The target was adenylate kinase from Chloroflexota, an enzyme that transfers phosphate between adenine nucleotides. The site spanned several helices and loops, with both hydrophobic and charged residues.

Target sequence: MNIILLGPPGAGKGTQAEYISKKFDLNKVSTGDLFRENIKNNSPLGQKANEFVNSGKLVPDQIVTDMINNWLISNTDNWLLDGFPRTINQAKSLNQILKSCNQILNSVLLISVPNNMLVDRLLERQKIEKRSDDNMETIQVRINTYEEETKPLITYYQQENILSEIDGSQSISNVSISIEKELANIKKKINN

Starting design, an 86-residue helical minibinder: MSEEEKERVRRRGKEALKRIKKNFRENGLPEKTIRLMATIFRGFVKDLVDGKITKEQAFSRAIEAAESFPFRYAAYFFLQVWYVIQ

Modelled complex:
Amino acid sequence: MNIILLGPPGAGKGTQAEYISKKFDLNKVSTGDLFRENIKNNSPLGQKANEFVNSGKLVPDQIVTDMINNWLISNTDNWLLDGFPRTINQAKSLNQILKSCNQILNSVLLISVPNNMLVDRLLERQKIEKRSDDNMETIQVRINTYEEETKPLITYYQQENILSEIDGSQSISNVSISIEKELANIKKKINN
Amino acid sequence: MSEEEKERVRRRGKEALKRIKKNFRENGLPEKTIRLMATIFRGFVKDLVDGKITKEQAFSRAIEAAESFPFRYAAYFFLQVWYVIQ
């Protein structure tokens, strides 16, 4: 069972990804995790990324696409992608990778939360955790960037008839129950 | 962290932030967005030096914060964070 998890900042995506990856025995990967591992281990892709940065250049999107490809070659089933794709171009690249590896994307789970609730959750985190990087301005930019770049991806996967929308306004446990029900149904369809 | 490690983190943090601002400006990132990424970067350096977070937590926070930006900028940002915590 091969799943993508989508959701805006403040949706609780990371908590849910950790829970469901254990529950359904999915190999969870994020682009940040892949980047960390390639840098830490000084892999060929990590070395290429460092070369761009040391030359004062941005890291091309193809570097993360290649990291995903390498990971999917070694992880052929039962995976959960978190944080990739984030754009329509990345979704098209993923589709090409999956075709080349004879893998199927079974579902895209969207954790939906109203924007006002996202703002309230992130502001409450600032009050409790006193994180120096949480403030109203950074919260607004994070949500706006999601709406501009990632939200069009929702339409793309809806047109592919693989998008499942999860009500993220519920409690953490009720969101988990909703996701479990959806994934159990997907797993039954695969096994039949 | 020792006082020597804290001073290294502060020094590397200043160097990395200058590189981030210069690089992102030259590549056309809007000034408002550059200021916000700089605020995020300063925040994790401060919390690291103040002992609120570990080096592992600092890198995890940088990944989380940068997920809202196009990957090419996020990757550059991550590598500057890596430089600081080494």
């Amino acid at each position: 069972m091969n799943i993508i998890l989508l959701g805006p900042p403040g949706a609780g995506k990371g908590t849910q990804a950790e829970y469901i990856s254990k529950k359904f025995d999915l190999n969870k990967v994020s682009t940040g995790d892949l980047f960390r591992e390639n840098i830490k281990n000084n892999s060929p892709l990590g070395q290429k990324a460092n070369e761009f940065v040391n030359s004062g250049k941005l890291v091309p999107d193809q570097i993360v696409t290649d990291m995903i490809n390498n990971w999917l070659i070694s992880n052929t089933d039962n995976w959960l992608l978190d944080g990739f794709p984030r754009t329509i171009n990345q979704a098209k690249s993923l589709n090409q990778i999956l075709k080349s590896c004879n893998q199927i994307l079974n579902s895209v789970l969207l954790i939906s939360v109203p924007n006002n609730m996202l703002v309230d959750r992130l502001l409450e985190r600032q009050k409790i955790e006193k994180r120096s990087d949480d403030n109203m301005e950074t919260i607004q930019v994070r949500i706006n960037t999601y709406e501009e770049e990632t939200k069009p991806l929702i339409t793309y996967y809806q047109q592919e008839n693989i998008l499942s929308e999860i009500d993220g306004s519920q409690s953490i446990s009720n969101v988990s129950i909703s996701i479990e029900k959806e994934l159990a149904n997907i797993k039954k369809k695969i096994n039949n | 962290m020792s006082e020597e490690e804290k001073e290294r983190v502060r020094r590397r943090g200043k160097e990395a932030l200058k590189r981030i601002k210069k690089n992102f400006r030259e590549n056309g990132l809007p000034e408002k967005t550059i200021r916000l990424m700089a605020t995020i970067f300063r925040g994790f350096v401060k919390d690291l030096v103040d002992g609120k977070i570990t080096k592992e937590q600092a890198f995890s926070r940088a990944i989380e914060a940068a997920e809202s930006f196009p990957f090419r900028y996020a990757a550059y940002f991550f590598l500057q964070v890596w430089y600081v915590i080494q």

Every structure and binding outcome described here was computed rather than measured.

## Variant 1: position 72

Mutating arginine 72 to serine in the starting design left predicted binding neither stronger nor weaker. Both residues, in helix 4, rested against target Leu58, and serine added a hydrogen bond to the target's Val59 backbone. The long, charged side chain appeared dispensable, but the mutation was not kept.

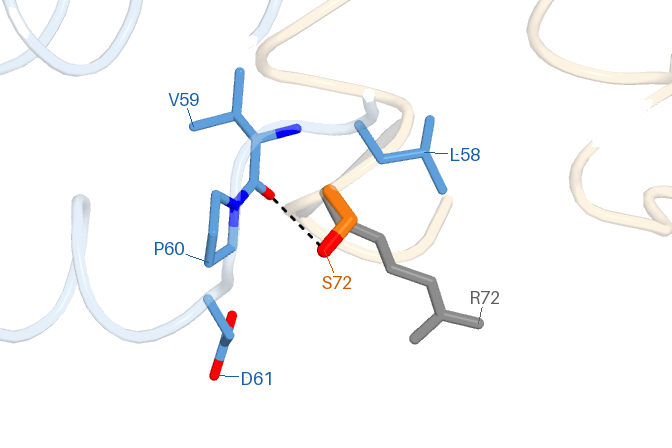
Arginine 72 (gray) to serine (orange), with target Leu58, Val59, Pro60 and Asp61 (blue). Each close-up shows one of several predicted models, with close polar atoms joined by dashes; the discussion ignores those that don't recur across predictions.

## Variant 2: positions 23 and 44

The variant combining asparagine 23 to glutamine and phenylalanine 44 to isoleucine was a stronger predicted binder and became the best design so far. In helix 1, Gln23 kept the hydrogen bond to the backbone of target Gly56 and, being longer, also packed against it. Neither residue at position 44, in helix 2, touched the target consistently. The two contributions could not be separated.

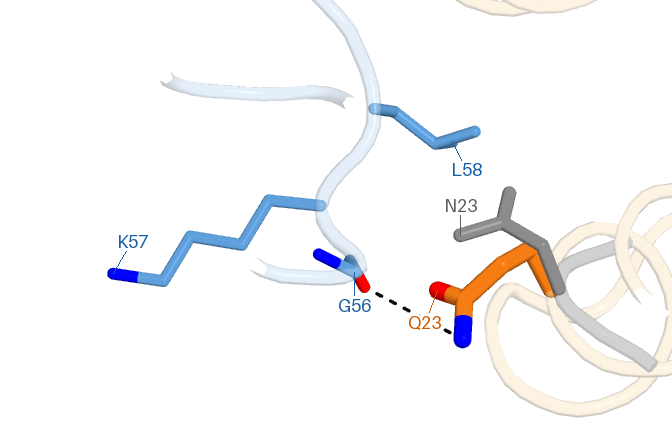
Asparagine 23 to glutamine, with target Gly56, Lys57 and Leu58.

## Variant 3: position 72

With arginine 72 mutated to proline, the binder was predicted to underperform the best design so far. Contact with target Leu58 persisted, so the contacts offered no explanation. Since serine was tolerated, proline's rigid backbone may have been responsible.

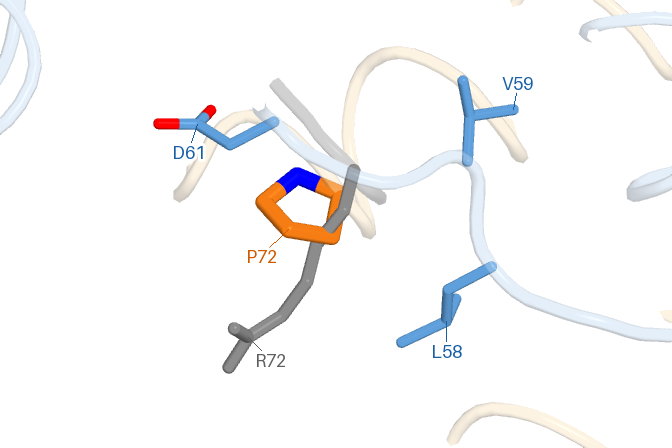
Arginine 72 to proline, with target Leu58, Val59 and Asp61.

## Variant 4: position 79

The leucine 79 to histidine variant was computed to bind more weakly. From helix 4, leucine had contacted target Phe35, Ile39, Ala49, Asn50 and Val53. Histidine hydrogen-bonded to Asn50 but packed only against Phe35 and Val53, suggesting that a polar ring filled this largely hydrophobic patch poorly.

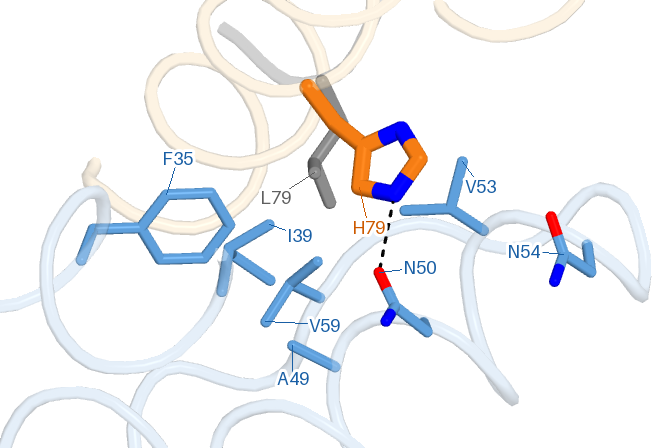
Leucine 79 to histidine, with target Phe35, Ile39, Ala49, Asn50 and Val53.

## Variant 5: position 66

Mutating alanine 66 to leucine likely strengthened modelled binding, and the change was carried forward. Alanine, in helix 3, had only grazed target Arg86. Leucine reached target Phe35 and hydrogen-bonded through its backbone to Arg86, while binder Phe78 gained contacts with target Arg36 and Ile39. The larger side chain probably extended the hydrophobic interface.

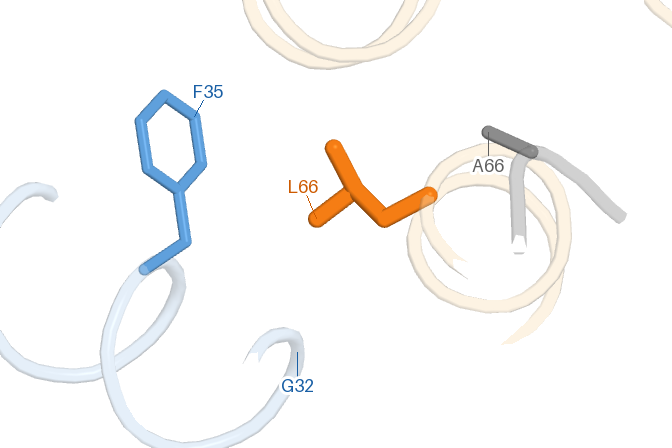
Alanine 66 to leucine, with target Gly32 and Phe35.

## Variant 6: position 67

Built from the best design so far, the glutamate 67 to tryptophan variant was the weaker predicted binder. This helix 3 position kept its backbone hydrogen bond to target Arg86 and shed a like-charge pairing with target Asp82. However, binder Leu66 and Phe71 lost contact with target Phe35 and Val59, respectively, perhaps displaced by the bulky indole.

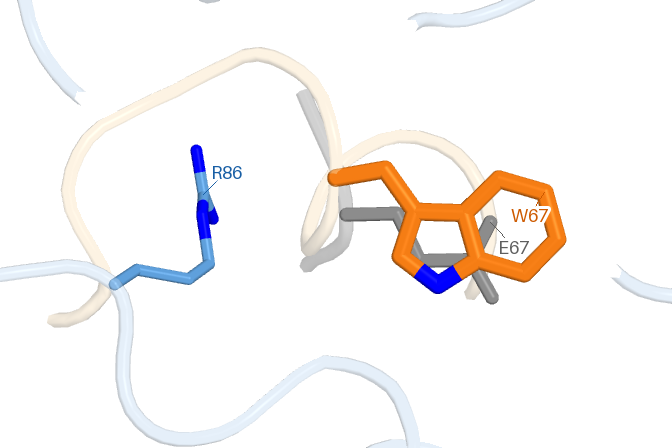
Glutamate 67 to tryptophan, with target Arg86.

## Variant 7: positions 60 and 71

Serine 60 to methionine with phenylalanine 71 to tyrosine gave a weaker predicted binder than the best design so far. In helix 3, Met60 lay against target Arg36, which serine had scarcely reached. In helix 4, Tyr71 hydrogen-bonded to target Thr31, Arg86 and the Gly83 backbone, but gave up phenylalanine's contacts with Val59, Pro60 and Asp61. This variant alone could not assign the loss to either mutation.

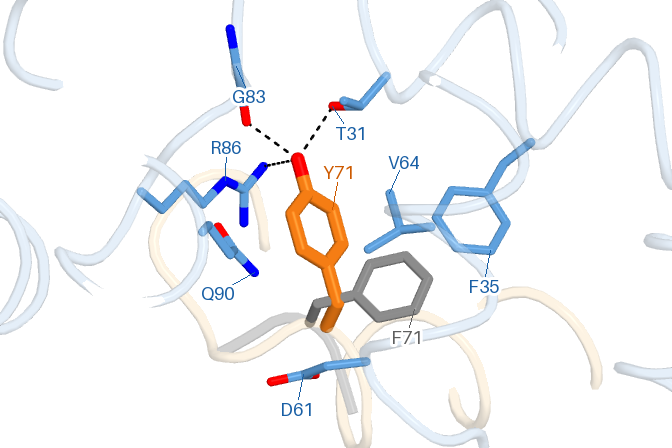
Phenylalanine 71 to tyrosine, with target Thr31, Phe35, Val64, Gly83 and Arg86.

## Variant 8: position 76

With tyrosine 76 mutated to glutamine, predicted binding fell below that of the best design so far. The helix 4 tyrosine had covered target Val53, Lys57 and Leu58, whereas glutamine reached only Val53. A broad ring probably suited this surface better than a flexible amide.

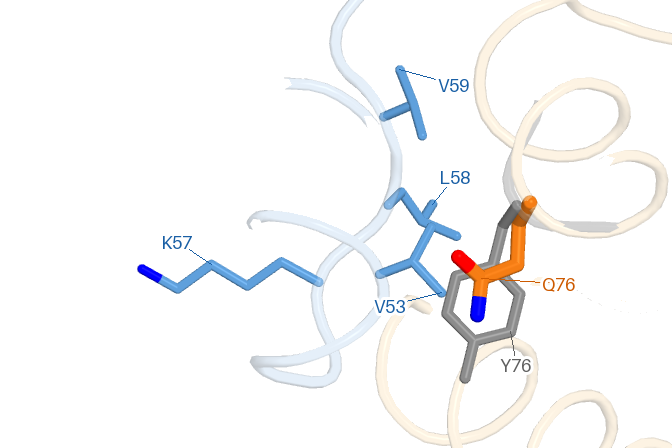
Tyrosine 76 to glutamine, with target Val53, Lys57 and Leu58.

## Variant 9: positions 52 and 66

Together, lysine 52 to arginine and leucine 66 to serine weakened computed binding. Arg52, in a loop, turned a marginal contact with target Ser132 into a hydrogen bond. Ser66 kept the backbone bond to target Arg86 but lost Phe35, and binder Phe78 parted from target Arg36 and Ile39. Losing the packing that leucine had brought was a plausible cause, although neither mutation was tested alone.

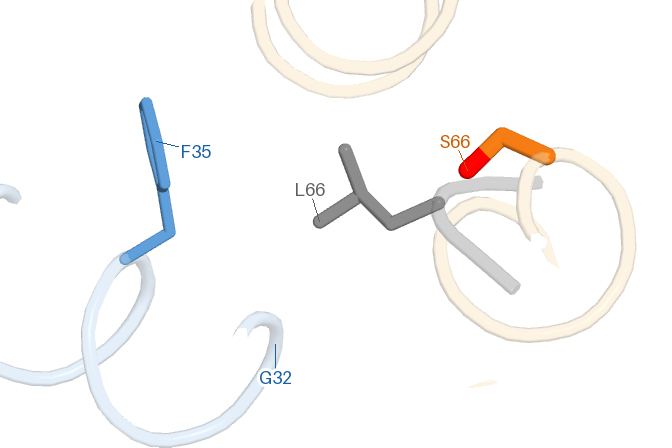
Leucine 66 to serine, with target Gly32 and Phe35.

## Variant 10: position 71

The phenylalanine 71 to glutamate variant's predicted engagement with the target fell sharply. Glutamate hydrogen-bonded to target Thr31 and still touched Val64, but lost the ring's contacts with Phe35, Val59, Pro60 and Asp61. Burying a carboxylate among hydrophobic residues, near an aspartate, was probably costly.

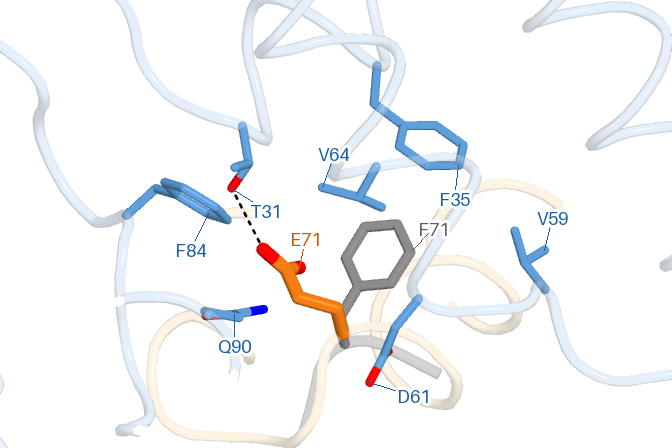
Phenylalanine 71 to glutamate, with target Thr31, Phe35, Val59, Asp61 and Val64.

## Variant 11: position 63

Introduced into the best design so far, isoleucine 63 to glutamine produced the weaker predicted binder. Isoleucine, in helix 3, had packed against target Gly32 and Arg36, and glutamine retained only Gly32. A branched, nonpolar side chain may have fitted this helical surface more closely.

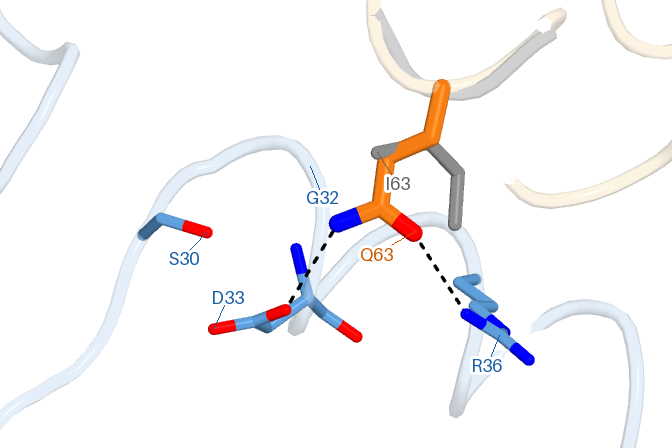
Isoleucine 63 to glutamine, with target Gly32, Asp33 and Arg36.

## Variant 12: position 36

The leucine 36 to alanine variant was a stronger predicted binder and became the best design so far. Alanine preserved leucine's contacts with target Thr138 and Val141. Along helix 2, binder Thr33, Ile40 and Ile44 gained contacts with target Val141, Arg142 and Asp133, respectively. The smaller side chain may have let the helix settle closer.

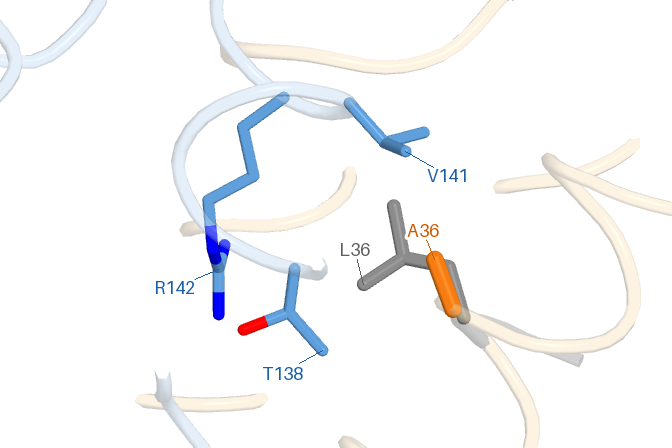
Leucine 36 to alanine, with target Thr138, Val141 and Arg142.

## Variant 13: positions 33 and 68

With threonine 33 to leucine and serine 68 to arginine in place, the binder was predicted to underperform the best design so far. Leu33 still touched target Val141. Arg68, in helix 3, lost serine's backbone hydrogen bond with target Tyr146 and brought positive charge near target Arg125 and Arg142. Repulsion was a plausible cause, but an effect of Leu33 could not be excluded.

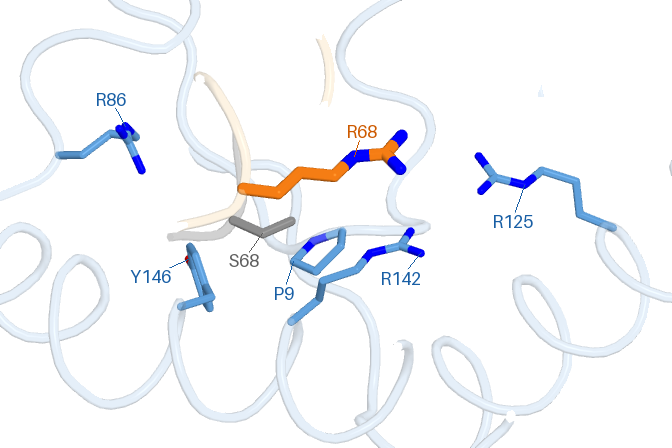
Serine 68 to arginine, with target Arg125, Arg142 and Tyr146.

## Variant 14: position 33

The threonine 33 to valine variant was computed to bind about as well as the best design so far and was not kept. These similarly shaped residues both touched target Val141, suggesting that the hydroxyl contributed little.

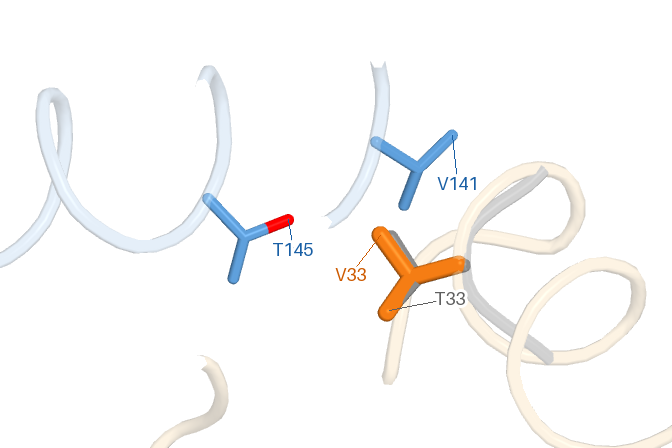
Threonine 33 to valine, with target Val141 and Thr145.

## Variant 15: positions 59 and 68

With phenylalanine 59 to asparagine and serine 68 to tyrosine, both in helix 3, modelled engagement likely held steady, and neither mutation was kept. Asn59 lost the contact with target Lys40 and only brushed Arg36. Tyr68 exchanged contacts with target Arg142 and Tyr146 for one with Pro9. The mutations may have been individually neutral or may have offset each other.

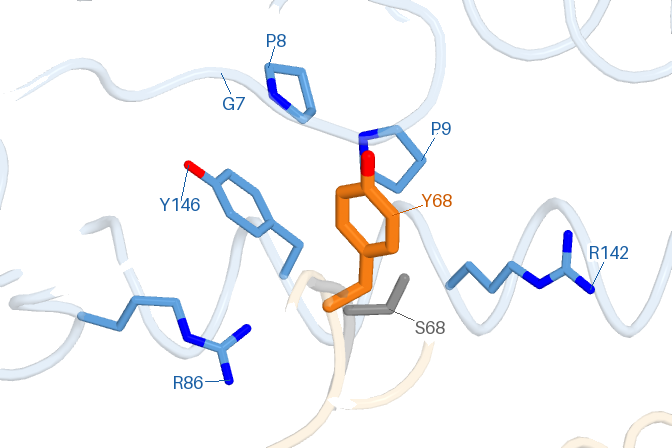
Serine 68 to tyrosine, with target Pro9, Arg142 and Tyr146.

## Variant 16: position 71

Made alone in the best design so far, phenylalanine 71 to tyrosine left predicted binding neither stronger nor weaker and was not kept. Tyrosine traded target Phe35, Val59, Pro60 and Asp61 for Phe84, Arg86, Gln90 and a hydrogen bond to the Gly83 backbone. This apparently even exchange pointed to Met60 as the liability in variant 7, although that design also differed at position 36.

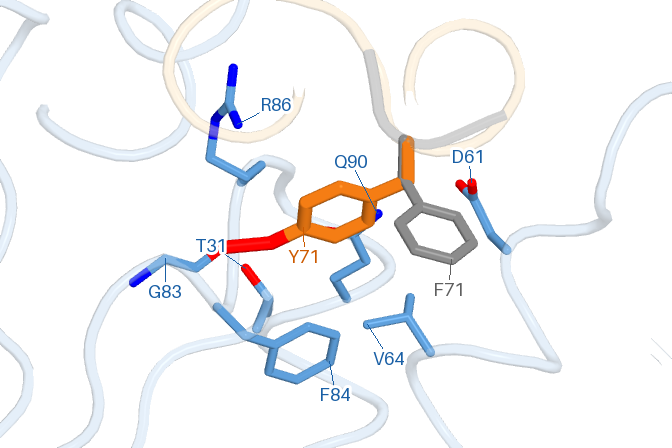
Phenylalanine 71 to tyrosine, with target Gly83, Phe84, Arg86 and Gln90.

## Final design and target preferences

Variant 12 was the best overall and was predicted to bind far better than the start. It carried asparagine 23 to glutamine, leucine 36 to alanine, phenylalanine 44 to isoleucine and alanine 66 to leucine.

Final sequence: MSEEEKERVRRRGKEALKRIKKQFRENGLPEKTIRAMATIFRGIVKDLVDGKITKEQAFSRAIEALESFPFRYAAYFFLQVWYVIQ

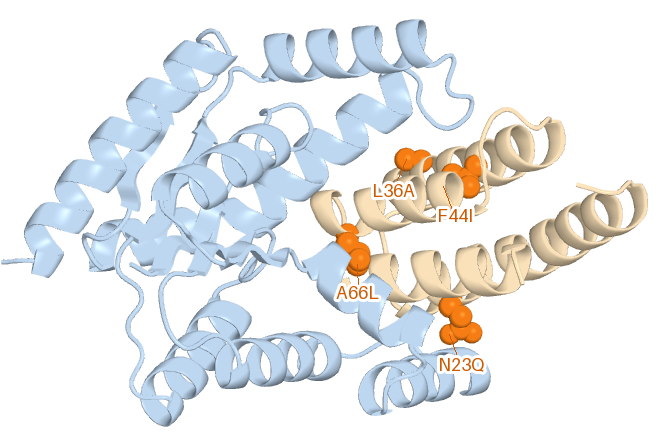
The final complex, with the target pale blue, the binder pale orange and side chains that differ from the start as orange spheres.

The predictions favored hydrophobic coverage of the target surface around Phe35, Ile39, Val53, Leu58 and Val64. On the binder, this meant aliphatic side chains at positions 63, 66 and 79 and aromatic rings at 71 and 76, with either phenylalanine or tyrosine serving at 71. They also favored a small residue at binder position 36, opposite target Thr138 and Val141, and the pairing of binder Gln23 with Ile44. In the final model, binder Glu56 formed salt bridges with target Arg36 and Lys40, as did binder Glu64 with target Arg125 and Arg131, though neither position was varied.

The predictions disfavored replacing the binder's hydrophobic anchors with strongly polar or charged residues, above all glutamate at 71, even where a new hydrogen bond formed. They also argued against proline at 72, tryptophan at 67 and, less certainly, methionine at 60 and a positive charge at 68 beside the target's arginines.